Point mutations in a nanobody against an Actinomycetes head-to-tail stopper

The starting design is a 113-residue nanobody (VHH) modelled against a head-to-tail stopper protein from Actinomycetes, which it meets mainly through CDR2. All structures and outcomes here come from computational prediction, and none from an assay.

Target sequence: MRIDSPLPFHGNVVWLTREQGGRDTGPPPTPPDQDYAATGFVPPANATTGLASIVLRVQDRKAWRSPADAAWLVADNVPPHRVTDGDVIVLTEGRREVGYFHVEFVDPVV

Starting nanobody: EVQLVESGGGVVQPGGSLRLSCVASRIDVELRLMAWYRQTPGNQRDWLATIFEPGLKVYADSVKGRFTVSRDNAKNTVYLQMNSLRPEDTALYYCRDEYGDYWGQGTLVTVSS

Structure prediction before any mutation:
């Protein structure tokens, strides 16, 4: 899956190691023609109170830290979380926290 | 051990419908990123549809409007409803847990007069 719409969140992804509770096999091996897809939330929300679907376009898909662009995938009945510069999005795969997306800047709303 | 078992494949005429099922064990489909793929001989597996944990559904353009992904959490099962089937939909259909990189064995769909 690769989305055609803009990815307004710009920053860096940092993956958790297996020992830190992250993915068993390391950074997601997303093919170059696809986006990484998962869920996430922005503290102080949590996986129960603010979980939303997210995609990341990761520049270096083998690295434990990489520049990436991101976007929420909007649910029909729930508005997207407002993300601002300096926010951290906690990336989740089910109940497992797998990484953090550090937001450096967000494209202007038009 | 995680197992995904597809069923519901068969032979159908063009314009017909089929519902595929994927029963999961040792994972909860509610908590996973579940997807459907298909493969013809000599080709890569093509992504068709994904259902996200919150319930969002995303489709490949080739099947949008004809195929519907859904799940029944009580039965730990993911479905692919396929309508308006065409000969080019003939393939081996797989479900996948994207988070664990688990695949089913596939179920064959043949669309032929």
């Amino acid at each position: 899956m690769r989305i055609d719409s803009p990815l307004p969140f710009h920053g860096n992804v940092v993956w958790l190691t297996r020992e830190q509770g992250g993915r068993d096999t390391g950074p997601p091996p997303t093919p170059p023609d696809q986006d990484y897809a998962a869920t996430g939330f922005v503290p102080p929300a949590n996986a129960t109170t603010g979980l939303a679907s997210i995609v990341l376009r990761v520049q270096d898909r083998k690295a434990w830290r990489s520049p990436a662009d991101a976007a929420w995938l909007v649910a029909d009945n729930v508005p997207p979380h407002r993300v601002t510069d300096g926010d951290v999005i906690v990336l989740t795969e089910g109940r497992r926290e797998v990484g953090y997306f550090h937001v450096e800047f967000v494209d202007p709303v038009v | 051990e995680v197992q995904l078992v597809e069923s519901g494949g068969g032979v159908v005429q063009p314009g017909g419908s089929l519902r595929l099922s994927c029963v999961a064990s040792r994972i909860d489909v509610e908590l996973r990123l579940m997807a459907w793929y298909r493969q013809t001989p000599g080709n890569q597996r093509d992504w068709l549809a994904t259902i996200f944990e919150p319930g969002l559904k995303v489709y490949a353009d080739s099947v949008k409007g004809r195929f519907t992904v859904s799940r029944d959490n009580a039965k730990n099962t993911v479905y692919l409803q396929m309508n308006s089937l065409r000969p080019e939909d003939t393939a081996l259909y797989y479900c996948r847990d994207e988070y664990g990189d688990y695949w089913g064995q596939g179920t064959l769909v043949t669309v032929s007069s």

Numbering is sequential along each chain and follows no antibody scheme. In CDR2, Phe52 lies among target Met1, Ala37, Ser53 and Leu73, while binder Glu53, Pro54, Leu56 and Val58 touch target Leu51, Thr39, Leu73 and Met1, respectively. In CDR1, Leu31 meets target Arg95 and shares a backbone hydrogen bond with target Gly94, and Leu33 touches target Ala37. Framework Trp47 rests on target Met1, and CDR3 Tyr99 on target Ala38 and Glu93. Mutations are always in the nanobody, and each variant is compared with its parent, the best design so far.

Variant 1. Y99F removes the hydroxyl from the CDR3 tyrosine that lies against target Ala38 and Glu93. Predicted affinity is far lower, and the starting design remains the parent. The variant has no reliable pose. Since the ring is retained, the hydroxyl probably matters, although the parent shows no hydrogen bond from it.

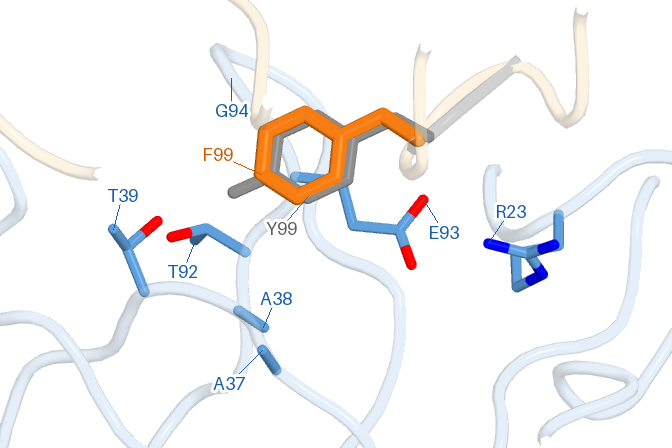
Y99F near target Ala38 and Glu93, with the old side chain in gray, the new one in orange and target residues in blue. The close-ups each come from a single predicted structure, whose polar contacts are dashed; the text follows the consensus of the predictions, so the two can differ.

Variant 2. L56I substitutes an isomer for the CDR2 leucine that touches target Leu73. The variant is predicted to bind more weakly and is dropped. Ile56 keeps that contact and adds target Val74, so lost packing is not the explanation. Branching next to the backbone may suit this loop poorly.

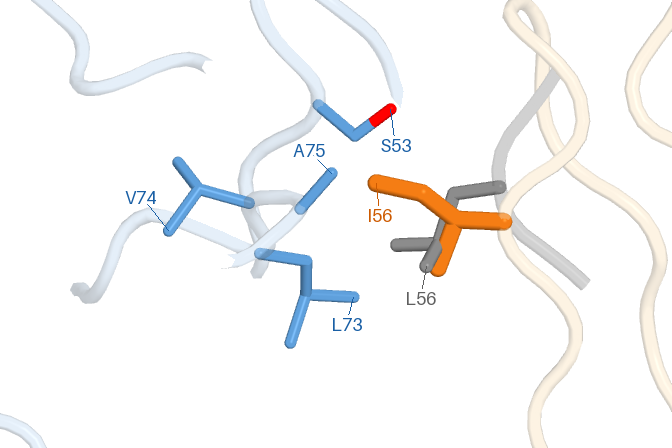
L56I beside target Leu73 and Val74.

Variant 3. K57T shortens and neutralizes a CDR2 side chain that has no lasting contact with the target. The mutation is predicted to stabilize the complex, and this variant becomes the parent. Thr57 makes no steady contact either, but binder Glu53 now touches target Thr39 and hydrogen-bonds to the backbone of target Gly94. The benefit is probably indirect, through the way the loop sits.

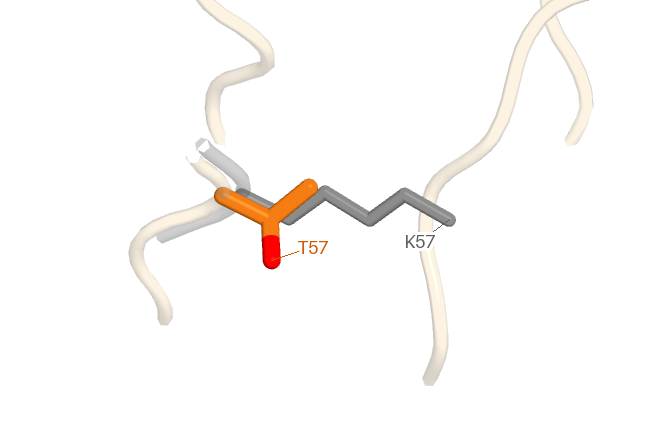
K57T, with no target residue near enough to be drawn.

Variant 4. P54S puts a flexible polar residue in place of the CDR2 proline that rests on target Thr39 and Leu51. It is predicted to be harmless but no improvement, so Pro54 stays. Ser54 only grazes target Ser53. Binder Phe52, Glu53 and Leu56 lose target Ala38, Thr39 and Ala75, respectively. In exchange, binder Tyr37 hydrogen-bonds to target Gln34, binder Leu56 reaches target Val74, and binder Asp101 forms a salt bridge with target Arg23. The gains and losses may roughly cancel.

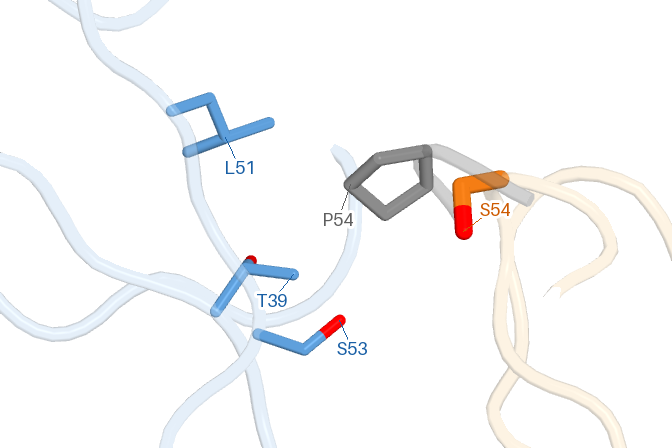
P54S with target Thr39, Leu51 and Ser53.

Variant 5. L56Y brings an aromatic ring to the position where leucine now touches target Leu73 and Ala75. Predicted affinity is higher, and the mutation is carried forward. Tyr56 spans target Leu73, Val74 and Ala75. Its flat ring and polar tip may fit this loop better, but the added Val74 contact is not a sufficient reason, since isoleucine made it too.

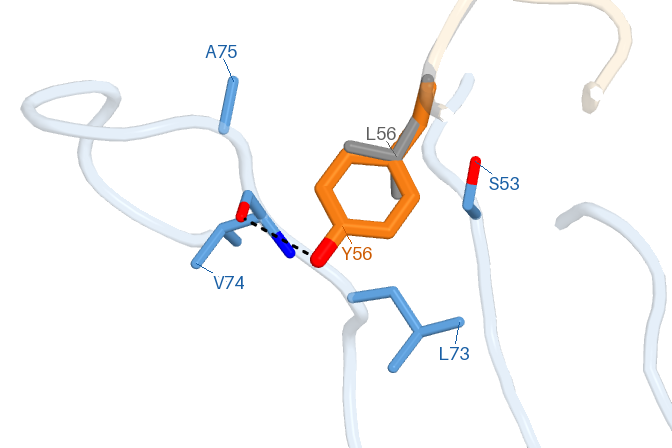
L56Y alongside target Leu73, Val74 and Ala75.

Variant 6. Y99N replaces the CDR3 ring against target Ala38 and Glu93 with a small amide. It is predicted to destabilize the complex severely and is not kept. No dependable binding mode emerges. Asparagine can form hydrogen bonds, but it probably lacks the reach and surface of tyrosine.

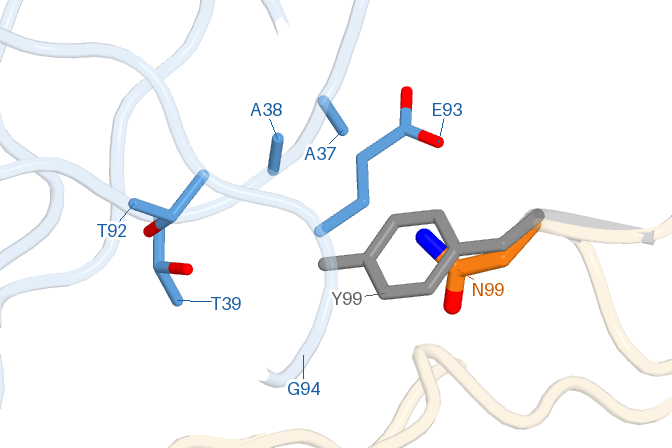
Y99N laid onto the parent's pose, near target Ala38 and Glu93.

Variant 7. Y56D exchanges the ring covering target Leu73, Val74 and Ala75 for a short acidic side chain. This variant is predicted to bind more tightly and takes over as the parent. Asp56 gives up target Leu73 and Ala75, keeps Val74, and sits against target Ser53, forming a hydrogen bond with it. A well-placed polar interaction appears to be worth more here than broad nonpolar contact.

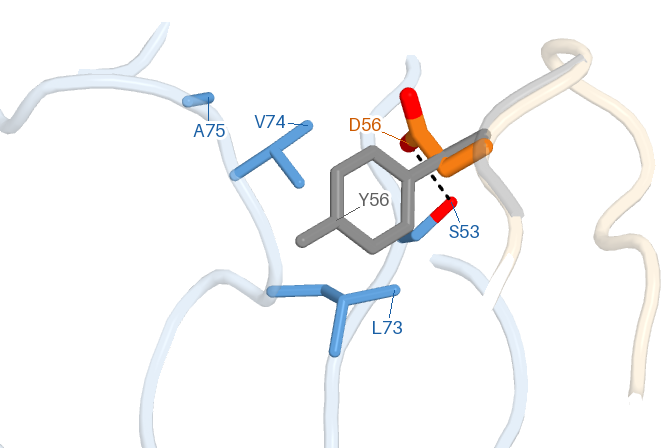
Y56D with target Ser53, Leu73, Val74 and Ala75.

Variant 8. D56P introduces a rigid ring in place of the aspartate that bonds to target Ser53 and touches Val74. The change is predicted to be harmful, and Asp56 is retained. Pro56 lies on target Leu73, Val74 and Ala75. Binder Pro54 gains target Leu51 and a backbone hydrogen bond with target Ser53, but binder Phe52 loses target Ala38, and binder Glu53 loses both target Thr39 and its bond to Gly94. Proline probably reshapes the loop, besides removing the carboxylate.

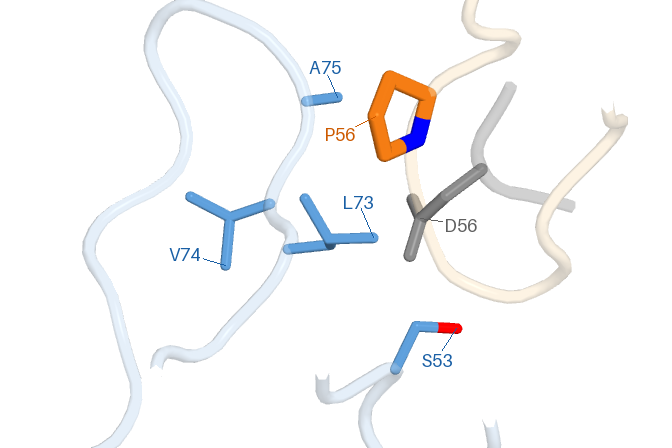
D56P next to target Ser53 and Leu73 to Ala75.

Variant 9. V58L adds one carbon to the CDR2 valine that touches target Met1 and Leu73. Predicted affinity is about the same, and the parent is unchanged. Leu58 meets the same target residues, while binder Phe52 loses target Met1. This nonpolar spot seems to accept either aliphatic side chain, with nothing gained from the extra bulk.

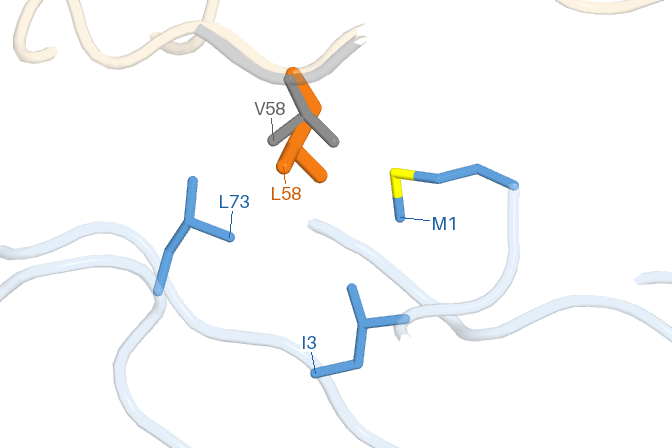
V58L near target Met1, Ile3 and Leu73.

Variant 10. Y99K places a positive charge where the CDR3 tyrosine meets target Ala38 and Glu93. The variant is predicted to bind far more weakly and is discarded. Lys99 nevertheless touches target Glu93, forms a salt bridge with it and hydrogen-bonds to the backbone of target Ala37, while binder Pro54 gains target Leu51. The Ala38 contact is gone, which suggests that charge pairing cannot make up for the fit of tyrosine.

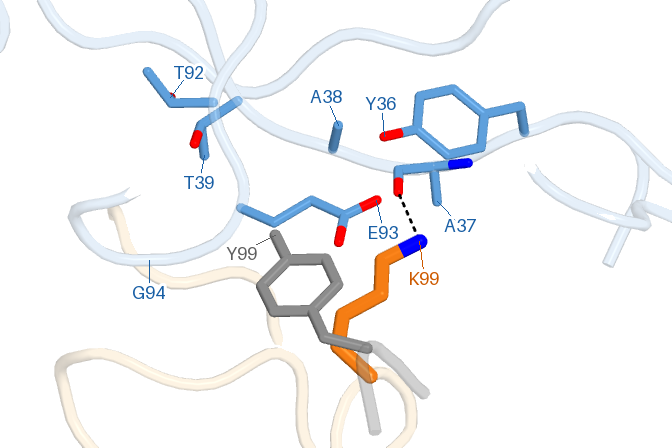
Y99K with target Ala37, Ala38 and Glu93.

Variant 11. P54Y puts a large aromatic residue in place of the CDR2 proline, which in this parent touches target Thr39 and Ala52. Predicted affinity falls sharply, so proline stays. Tyr54 reaches only target Leu51. Binder Phe52, Glu53 and Asp56 lose packing against target Ala38, Thr39 and Ser53, respectively, although Asp56 gains target Leu73 and binder Asp101 forms a salt bridge with target Arg23. Because serine was tolerated, bulk is a likelier cause than lost rigidity.

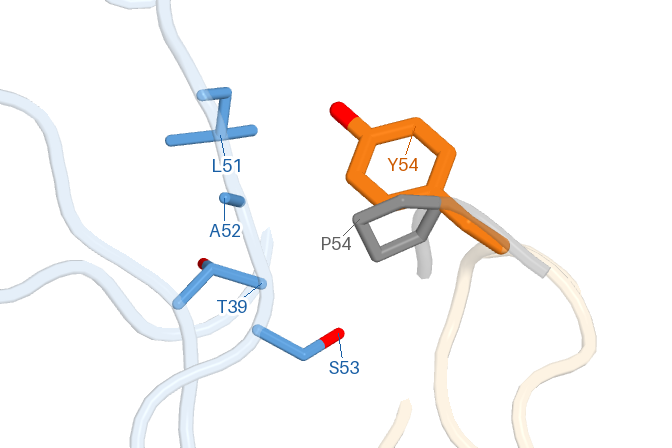
P54Y beside target Thr39, Leu51, Ala52 and Ser53.

Variant 12. D56S substitutes a smaller, neutral side chain for the aspartate at target Ser53 and Val74. It is predicted to destabilize the complex and is set aside. Ser56 still hydrogen-bonds to target Ser53 but loses the packing against both residues, while binder Pro54 gains target Leu51. The hydrogen bond alone seems insufficient, and the size or charge of aspartate probably contributes.

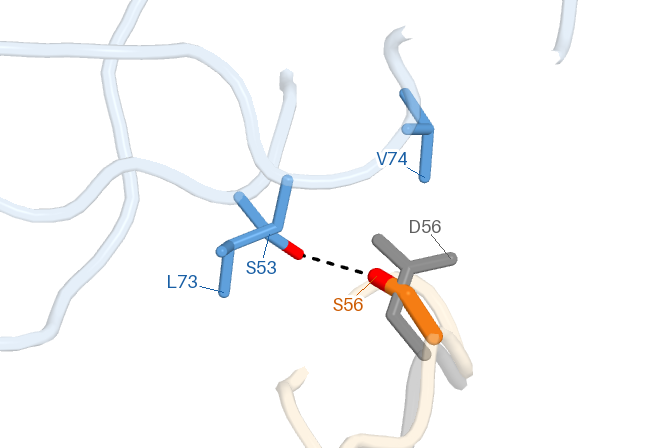
D56S with target Ser53, Leu73 and Val74.

Variant 13. L33Y enlarges the CDR1 residue that touches target Ala37. The mutation is predicted to be very harmful, and the parent keeps Leu33. The variant cannot be placed on the target with confidence. There may be too little room for a ring against this strand.

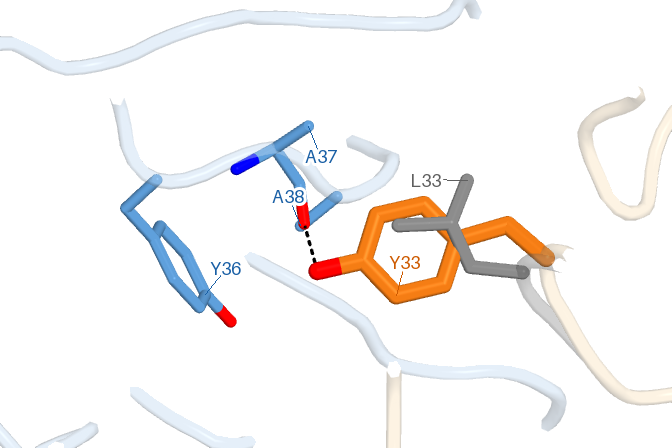
L33Y near target Tyr36, Ala37 and Ala38.

Variant 14. E53Y replaces the CDR2 glutamate that touches target Thr39 and hydrogen-bonds to the backbone of Gly94. Much weaker binding is predicted, and the mutation is not carried forward. The pose is too uncertain to assign contacts. Tyrosine probably cannot reproduce the backbone bond and may crowd the site.

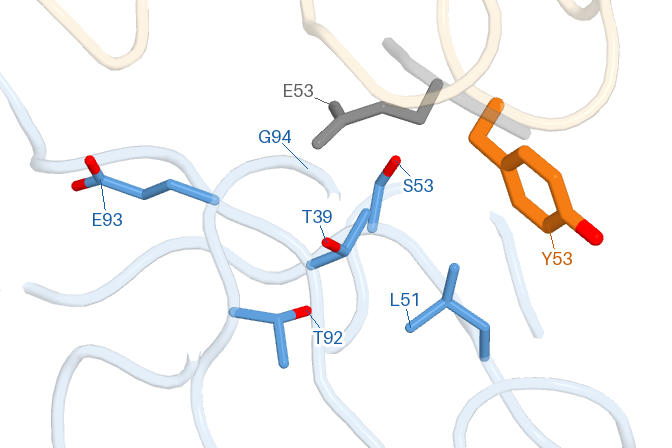
E53Y with target Thr39, Leu51 and Gly94.

Variant 15. Y99R sets a guanidinium group in place of the CDR3 ring at target Ala38 and Glu93. Predicted affinity is lower, and tyrosine stays. Arg99 hydrogen-bonds to the backbone of target Ala37 and touches Glu93 without a salt bridge, but misses Ala38. Binder Glu53 gains packing against target Gly94. The penalty is smaller than for lysine, perhaps because a flat group with polar edges partly imitates tyrosine.

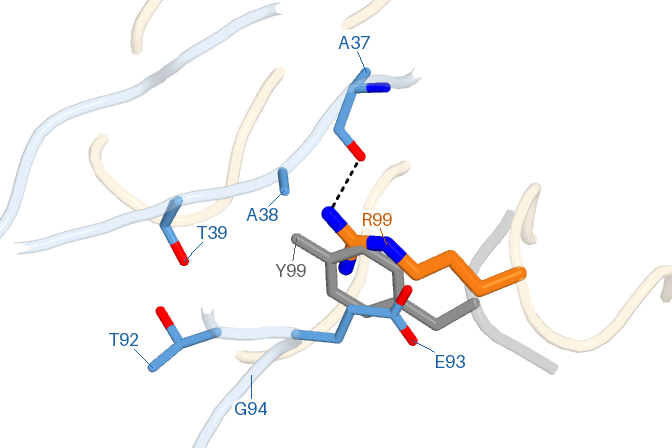
Y99R beside target Ala37, Ala38 and Glu93.

Variant 16. Y99N is now made in the Asp56 parent, where Tyr99 still lies against target Ala38 and Glu93. The variant is predicted to bind much more weakly and is dropped. As in variant 6, no reliable pose results, so the change at binder position 56 does not appear to relieve the dependence on tyrosine.

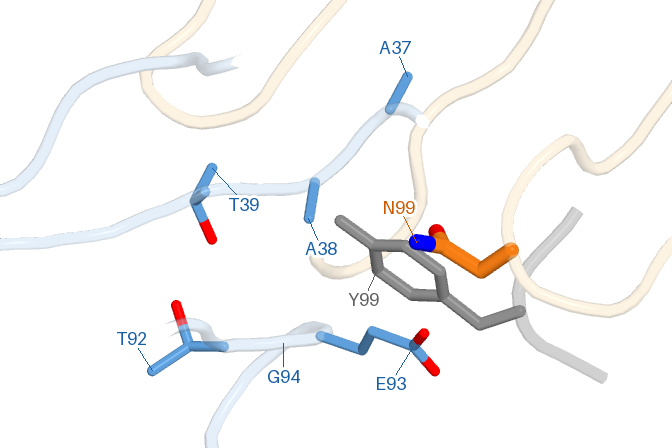
Y99N near target Ala38, Thr39 and Glu93.

Variant 17. F52Y adds a hydroxyl to the CDR2 ring surrounded by target Met1, Ala37, Ala38, Ser53 and Leu73. It is predicted to destabilize the complex greatly, and Phe52 is retained. The modelled placement is uncertain. In this mostly nonpolar pocket, the hydroxyl may clash or be buried without a partner.

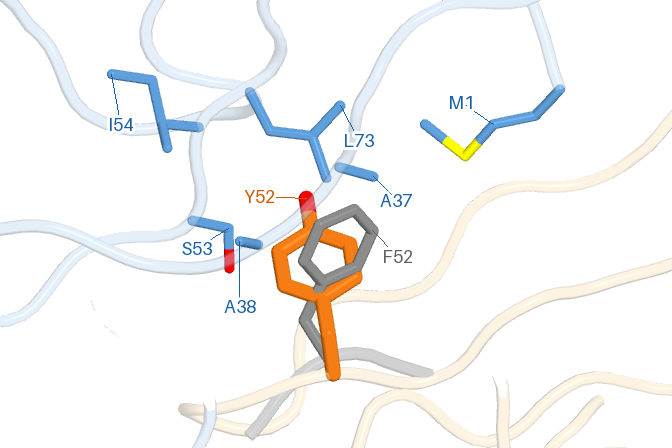
F52Y laid onto the parent's pose, among target Met1, Ala37, Ala38, Ser53 and Leu73.

Variant 18. D56M puts a long nonpolar side chain in place of the aspartate at target Ser53 and Val74. Predicted affinity is far lower, and the parent stands. Met56 touches target Ser53, Leu73, Val74 and Ala75 but makes no hydrogen bond, and binder Glu53 loses target Thr39. Wider contact again appears unable to replace the fit of the carboxylate.

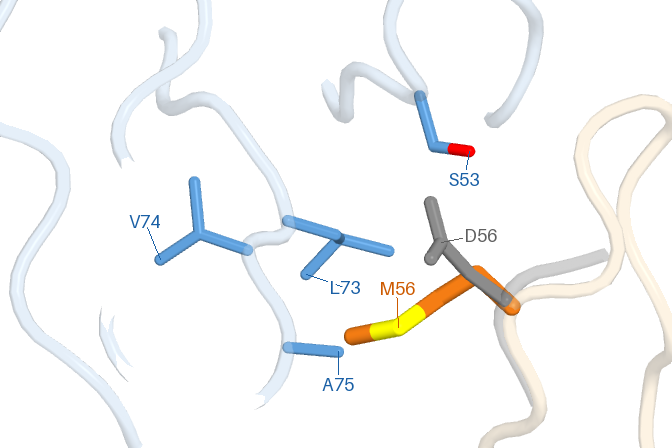
D56M with target Ser53, Leu73, Val74 and Ala75.

The best design overall is variant 7, which carries L56D+K57T relative to the start. It is predicted to bind far more tightly than the starting design, and its interface is modelled with confidence.

Final nanobody: EVQLVESGGGVVQPGGSLRLSCVASRIDVELRLMAWYRQTPGNQRDWLATIFEPGDTVYADSVKGRFTVSRDNAKNTVYLQMNSLRPEDTALYYCRDEYGDYWGQGTLVTVSS

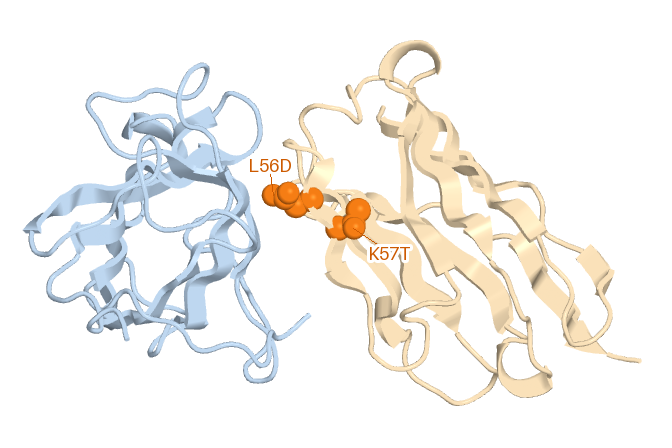
The final complex, with the target in pale blue, the nanobody in pale orange and the side chains of L56D+K57T as orange spheres.

The predictions favor a binder that keeps closely fitting side chains against the target strand from Ala37 to Thr39. Binder Phe52 fills the mostly nonpolar pocket between this strand and target Met1 and Leu73, Leu33 meets target Ala37, and Tyr99 lies against target Ala38 and Glu93. Tyr99 outperforms every replacement tried and seems to need both its ring and its hydroxyl.

Around these anchors, the predictions favor carboxylates with hydrogen-bond partners: binder Glu53 for the backbone of target Gly94, and binder Asp56 for target Ser53. Binder position 54 suits a small residue, proline or serine, and position 58 an aliphatic one, valine or leucine. Threonine is preferred to lysine at binder position 57, even without a steady contact. Binder Leu31 and Trp47 touch target Arg95 and Met1, and binder Asp61 lies near the like charge of target Asp4, but these positions remain untested.

The changes to avoid, on these predictions, are tyrosine at binder positions 33, 52, 53 or 54, a basic residue at 99 to pair with target Glu93, and trading binder Asp56 for broader nonpolar contact with target Leu73 to Ala75.